Interviewer: The target is a bacterial CoA-binding protein with the sequence MPFANPPDSEIRSILSNPTTVAVIGCSDNLSRDSLKIAILLKSRGFRVIPVNPALKPGALMEALGERVYPDLASIPFPVEIVDVFRRPEFLPEIAEQAIAKGARILWGQLGVINLDAARRAQGAGLTVVMDRCPAIEYGRLF

The starting design, a 66-residue minibinder, is NRRERRRLERALRELRREIRRMARLYRREYRNNPDGGDFGSSEDIDKLMELFRLQDEVFEELRELQ

A model of the two together, with the target as the first chain:
């Protein structure tokens, strides 16, 4: 069966109810889209947790007011949304990490599409969004 | 005051139109990215972020007039 994103009403609901979101692949460079989108989400009321194993663990990301974590598992509190800025071939392992973390939503950014990962996460009860960007959805749906 | 409220409401309508335009341009820039993920910055996303910031300022000013 072909994958379909949630209906617009559900995407709007996700973006209207700020919670804790982990951004996988979040850069510390203000010129990168991953940090810009993280900052947008923070401005909309989300608690945005940067996850990037290439950055120094515990470093403060001043724009987000949060410390960097090397992985989802090391975050010491619940995470509702896992937002992914990584190549599609990494999405299956990130989906397993999101399931293990107890996240409710797996969100792949523009171009982050992996059907096996989506089926696995959906089968575990997660809502899966792929190939969508919050900045575009805020403009489209609000 | 009524005149100020109308001015802010016009600004919101103009911002909404521009936000939707810039969101479409940003999507188009990305639509053929074969690798996905985070690949640099674009002027379209920069403009979109600034428009969201301005929209927030106008919303705050309208709230203060209530």
């Amino acid at each position: 069966m072909p994958f379909a994103n949630p209906p617009d009403s559900e995407i709007r609901s996700i973006l209207s109810n700020p919670t804790t979101v982990a951004v996988i692949g979040c850069s510390d460079n203000l010129s990168r889209d991953s940090l810009k989108i993280a900052i947008l989400l923070k401005s909309r009321g989300f608690r945005v947790i940067p996850v990037n194993p290439a950055l120094k663990p515990g470093a403060l990301m001043e724009a987000l007011g949060e410390r960097v974590y090397p992985d989802l598992a090391s975050i010491p509190f619940p995470v509702e949304i896992v937002d992914v800025f990584r190549r599609p071939e990494f999405l299956p392992e990130i989906a397993e990490q999101a399931i293990a973390k107890g996240a409710r939503i797996l969100w792949g950014q523009l171009g982050v599409i992996n059907l096996d990962a989506a089926r696995r996460a959906q089968g575990a009860g997660l809502t899966v969004v792929m190939d969508r960007c919050p900045a575009i959805e805020y403009g489209r749906l609000f | 005051n009524r005149r100020e409220r109308r001015r802010l409401e016009r600004a919101l309508r103009e911002l909404r139109r521009e936000i939707r335009r810039m969101a479409r341009l940003y999507r188009r820039e990305y639509r053929n990215n074969p690798d996905g993920g985070d690949f640099g910055s674009s002027e379209d996303i920069d403009k979109l972020m600034e428009l969201f910031r301005l929209q927030d300022e106008v919303f705050e000013e309208l709230r203060e007039l209530q």

Where do they meet?

Designer: Binder helix 1 lies against target L110 and I136, a loop reaches target R32 and D33, and helix 2 covers target K36, I37, L40 and A135. Every structure and outcome here is computed, and none rests on binding measurements.

Interviewer: What do the binder substitutions F39H and F52Y do?

Designer: Predicted binding is improved. In the loop, F39 only grazes target R32, whereas histidine hydrogen-bonds to target D33. On helix 2, tyrosine gives up packing on target R44 but keeps L40, A135 and Y138, adding hydrogen bonds to the backbone of A135 and G139. Either ring's new polarity could help. Both enter the parent sequence, on which the next step builds.

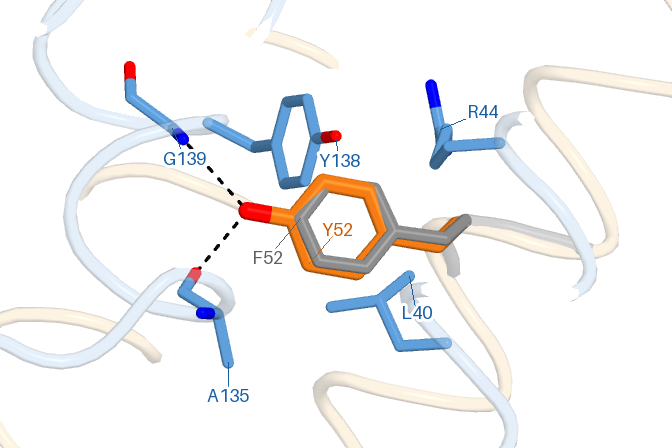
F52Y near target L40, A135, Y138 and G139, with the old side chain gray, the new one orange and target residues blue. Dashes in these pictures mark polar contacts in a single prediction; the discussion ignores those that don't recur across predictions.

Interviewer: What about G37Y, I45Q and D56N?

Designer: They are predicted to destabilize the complex severely, leaving no reliable pose. Tyrosine may crowd the loop near target F85 and R86, glutamine makes the contact with target I37 polar, and asparagine cannot keep the salt bridge to target R44.

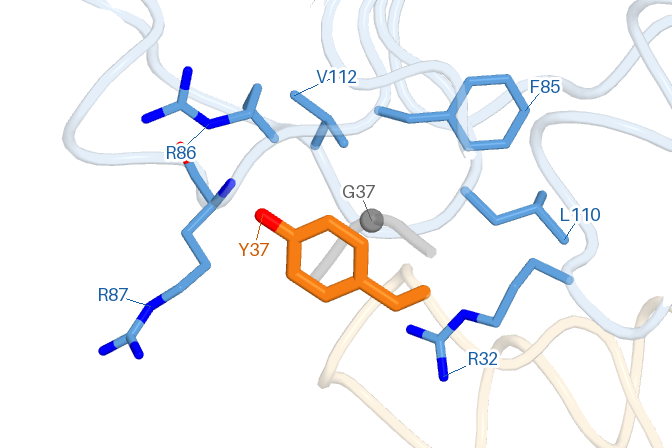
G37Y, overlaid on the parent pose, near target F85, R86 and L110.

Interviewer: And D35Q, D38Y, S42N and Y52E?

Designer: Predicted binding is much weaker, and the binder shifts. Position 38 trades its salt bridge and hydrogen bonds at target R32, D33 and S34 for packing on R86, R87 and V112. Glutamate at 52 loses target L40 and A135, which plausibly need a ring. Binder Q35 and N42 make only faint contact.

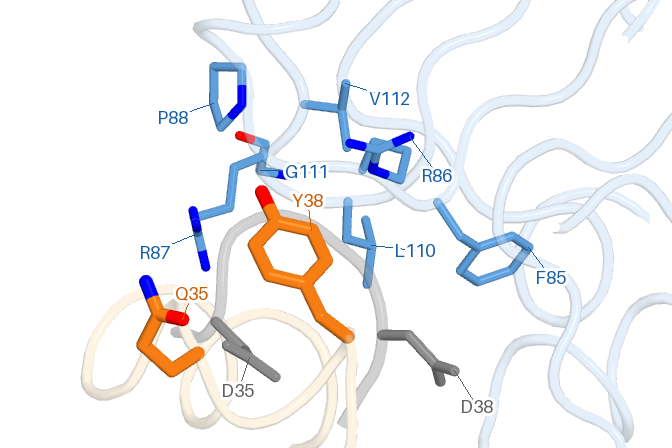
D38Y and D35Q near target R86, R87 and V112.

Interviewer: How do Y26F, D35S, L48R and Q55E fare?

Designer: This variant is predicted to bind far worse, with no dependable placement. Phenylalanine lacks the hydroxyl that bonds to target D33, and arginine brings charge to the nonpolar contact with target A135. Either may matter more than positions 35 and 55, which hardly engage the target in the parent.

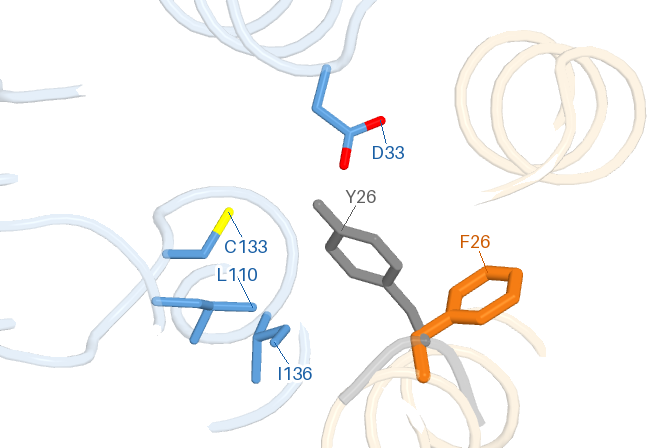
Y26F, overlaid on the parent pose, near target D33, L110 and I136.

Interviewer: Next come Y30A, S41N and I45K.

Designer: These are predicted to diminish binding sharply. Alanine gives up most of the tyrosine's contact with target L110 and G111, and asparagine drops the serine's hydrogen bond to target K36. Lysine gains a salt bridge to target D33 but leaves I37, suggesting that an ion pair doesn't repay the combined losses.

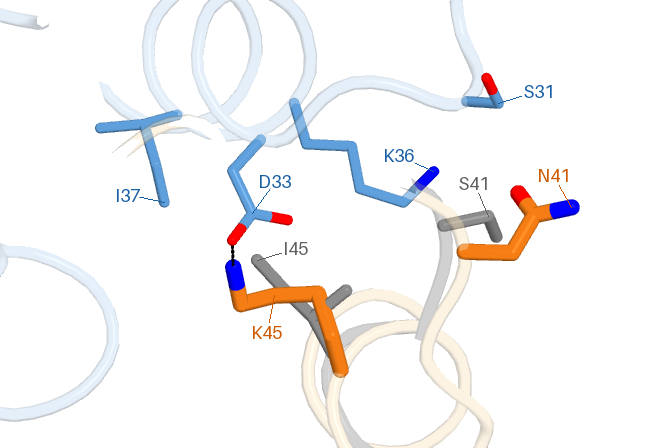
S41N and I45K near target S31, D33, K36 and I37.

Interviewer: What happens with R27L, S42P, I45L and L48Y?

Designer: Predicted binding is greatly reduced, and the pose is too uncertain to reveal why. The parent's R27 and L48 rest on target I136 and A135, so reshaping them might upset that packing, while proline could constrain the loop.

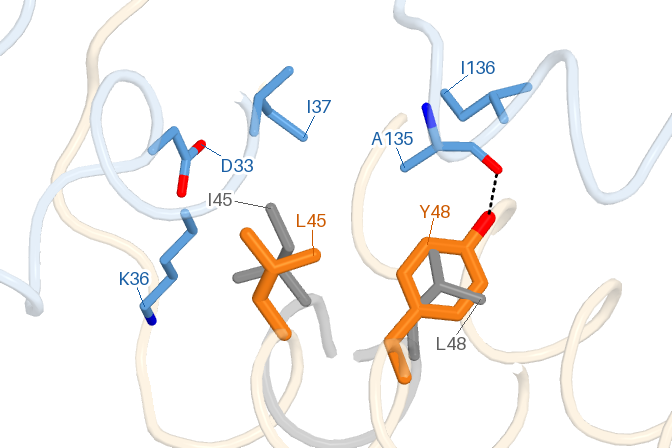
I45L and L48Y near target I37, A135 and I136.

Interviewer: And D35G, S41L and I45V?

Designer: They are predicted to destabilize the complex substantially. Leucine at 41 loses the hydrogen bonds to target S31 and K36. The shorter valine keeps target K36 and I37 but misses D33, and binder Y52 slips off target L40. Position 35 stays marginal, so looser anchoring around the start of helix 2 may be responsible.

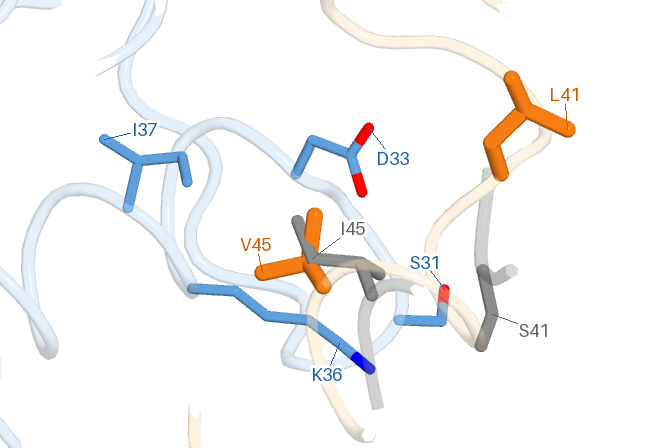
I45V and S41L near target S31, D33, K36 and I37.

Interviewer: What of L48F with Y52E?

Designer: Predicted binding is far weaker, and no trustworthy pose emerges. Both positions meet target A135 in the parent. Enlarging one while swapping the other's ring for a charge probably spoils that nonpolar fit.

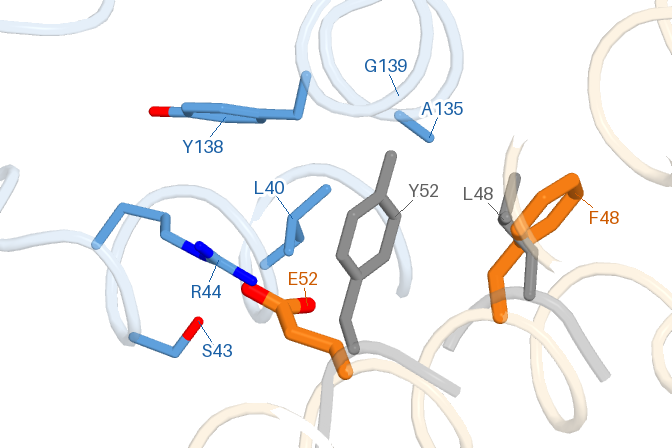
Y52E and L48F, overlaid on the parent pose, near target L40, A135 and Y138.

Interviewer: Suppose we take Y30K, L48Y and D56E.

Designer: That design is predicted to bind much worse. Lysine pairs with target D33 and tyrosine adds contact with target I136, but position 56 loses target R44, and binder Y52 leaves target L40 and A135. The larger ring at 48 may be displacing its neighbor.

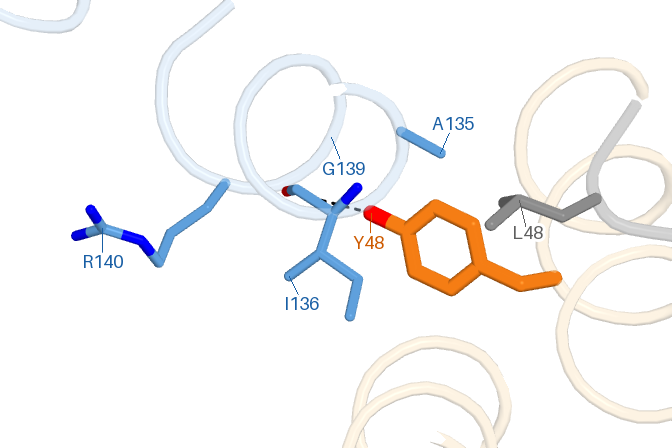
L48Y near target A135 and I136.

Interviewer: What about R16Q, L48F and M49N?

Designer: Predicted binding is heavily reduced, with the binder's placement unresolved. Binder R16 only brushes target F142, so likelier causes are extra bulk against target A135, or a short polar asparagine replacing the methionine on target L40.

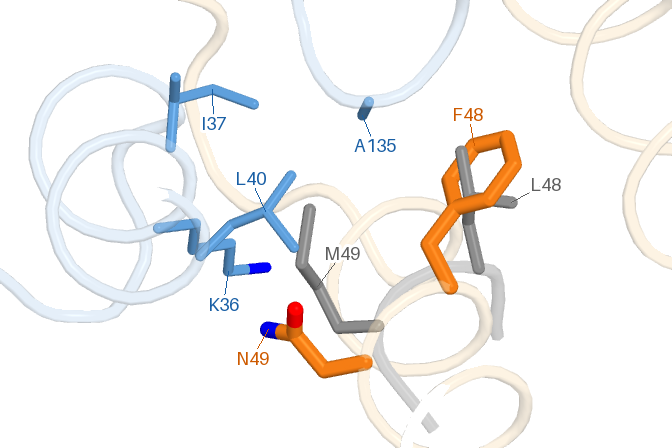
M49N and L48F near target L40 and A135.

Interviewer: And R20Y, Y30W, D35N and L48F?

Designer: They are predicted to diminish binding greatly, again without a credible pose. Larger side chains could crowd target L110 at position 30 and target A135 at 48, while positions 20 and 35 have little contact to lose. No single cause can be isolated.

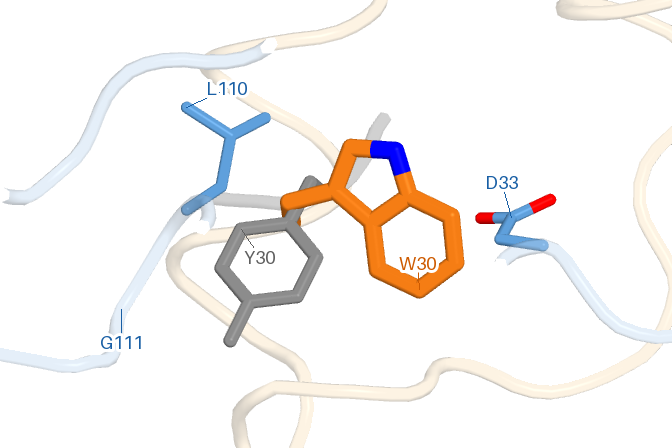
Y30W near target D33, L110 and G111.

Interviewer: How about Y30Q, G36P and D38E?

Designer: Predicted binding is essentially unchanged, so the parent stays. Glutamine still packs on target L110, though without the tyrosine's hydrogen bond, and proline only skims target G111. Glutamate loses the aspartate's bonds to target R32, D33 and S34, but binder H39 and G40 form backbone bonds to R32 and D33, perhaps compensating.

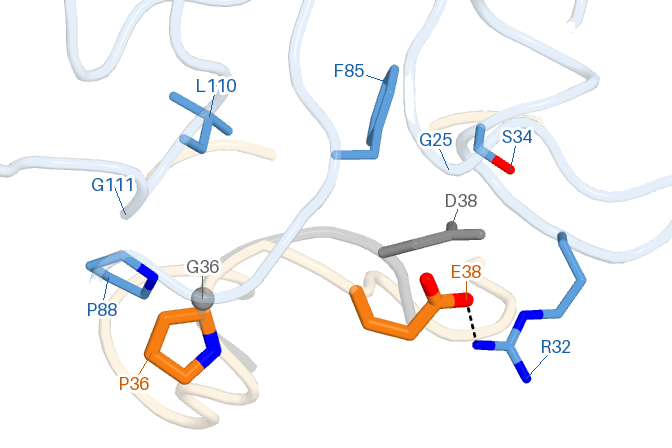
D38E and G36P near target R32, S34, F85 and G111.

Interviewer: And Y30Q and G36P with I45L?

Designer: This step is predicted to stabilize the complex. Proline now packs on target P88 and G111, possibly stiffening the loop, and binder H39 gains target F85, Q109 and L110. Glutamine holds target L110, while leucine keeps the isoleucine's contacts with target D33, K36 and I37. Against the previous step, the difference is having L45 and retaining D38. All three substitutions join the parent sequence.

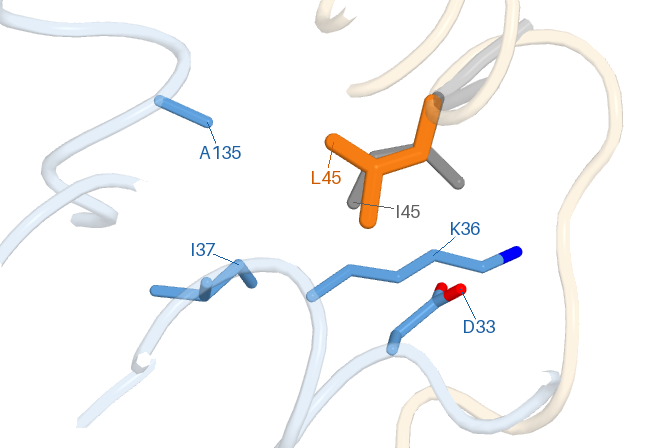
I45L near target D33, K36 and I37.

Interviewer: What do A23G, D38N, S41Y and D46A do?

Designer: They are predicted to boost binding, and all are carried forward. Asparagine swaps the salt bridge to target R32 for a hydrogen bond, and tyrosine packs on target S31 where serine hydrogen-bonded. Glycine largely releases target I136, alanine gives up the salt bridge to target K36, and binder Y26 regains target L110. With so much lost, the contacts don't readily explain the gain.

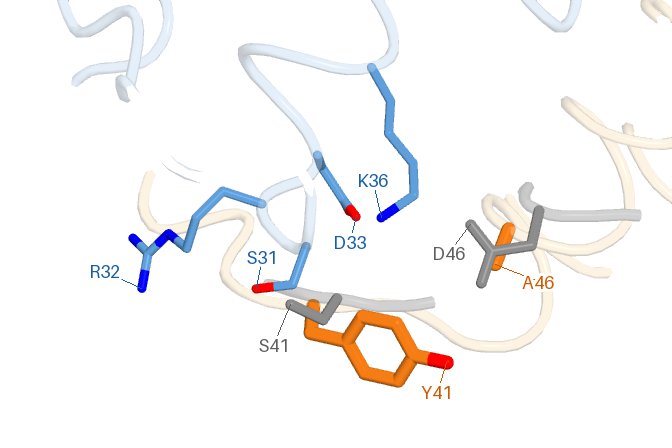
S41Y and D46A near target S31, R32 and K36.

Interviewer: Then R16L and D56E?

Designer: Predicted binding is about the same, and neither is kept. Leucine makes new contact with target G139, while glutamate loses the salt bridge to target R44. These may cancel, or both may matter little.

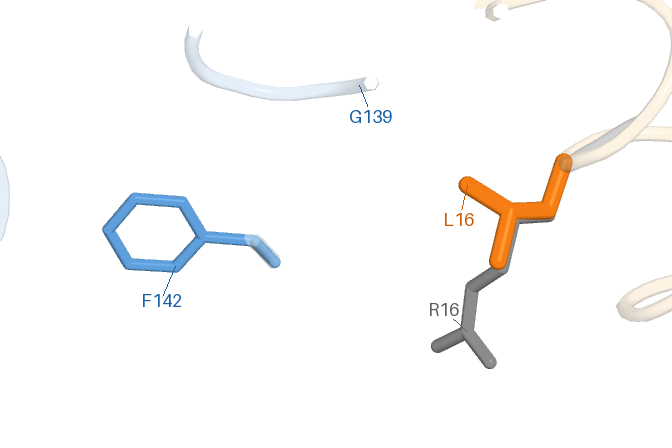
R16L near target G139 and F142.

Interviewer: What about G23T, N38K and Y52G?

Designer: Predicted binding is much weaker. Threonine restores packing on target I136, but lysine loses target R32 and brings positive charge near target R87. Glycine erases every steady contact at 52, and binder M49 leaves target L40. Repulsion and the missing ring are both plausible causes.

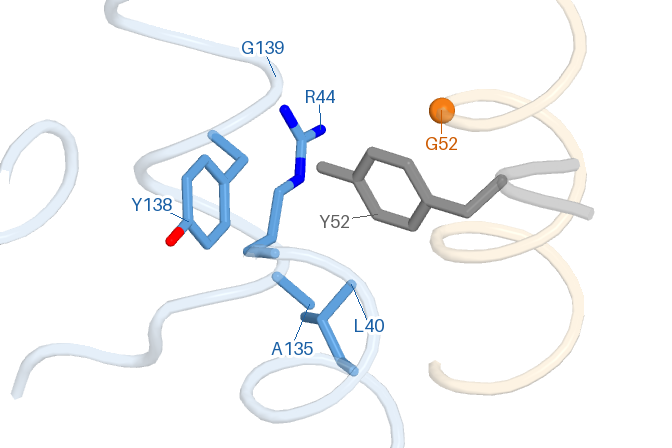
Y52G near target L40, A135, Y138 and G139.

Interviewer: And H39D with A46V?

Designer: Predicted binding is effectively unchanged, so the parent stands. Aspartate trades the histidine's contacts with target F85, Q109 and L110 for packing on R32 and hydrogen bonds at D33 and S34, apparently an even exchange. Valine, like alanine, scarcely reaches target K36.

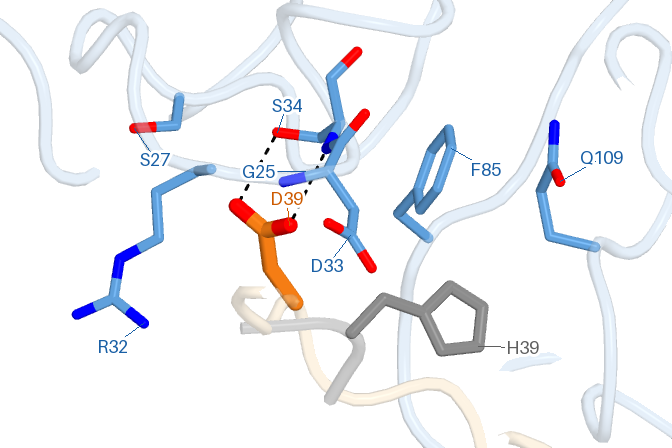
H39D near target R32, D33, S34 and F85.

Interviewer: Which design comes out best?

Designer: The one carrying A23G, Y30Q, G36P, D38N, F39H, S41Y, I45L, D46A and F52Y. It is predicted to bind far better than the start, with a confidently modelled interface, and reads NRRERRRLERALRELRREIRRMGRLYRREQRNNPDPGNHGYSEDLAKLMELYRLQDEVFEELRELQ

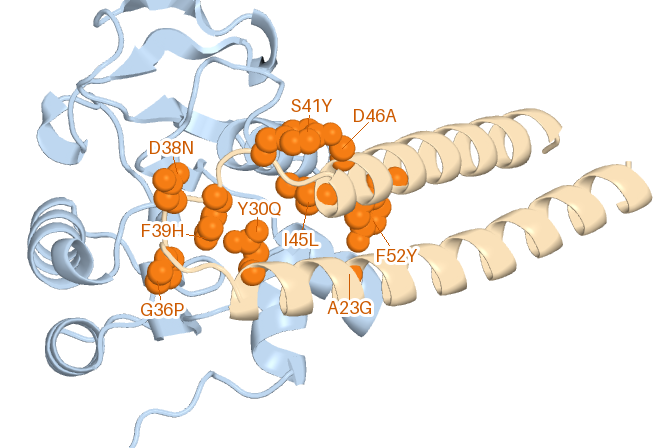
The whole final complex, target pale blue and binder pale orange, with side chains that differ from the start as orange spheres.

Interviewer: So what does this target want from a binder?

Designer: The predictions favor nonpolar packing edged with hydrogen bonds. On helix 2, that means leucine at 45 against target I37, leucine at 48 on A135, methionine at 49 on L40, and tyrosine at 52 bonding to the backbone of A135 and G139. On helix 1, Y26 bonds to target D33 and covers L110 and I136, while glutamine suffices at 30. The loop suits proline at 36 against target P88, asparagine at 38 beside R32, histidine or aspartate at 39, and tyrosine at 41 on S31. The salt bridges from binder positions 38, 46 and 56 appear dispensable.

The predictions argue against bulk or charge at 48, losing the ring at 52, polar side chains at 45 or 49, and positive charge near target R87. Since substitutions always come in groups, each preference remains an inference.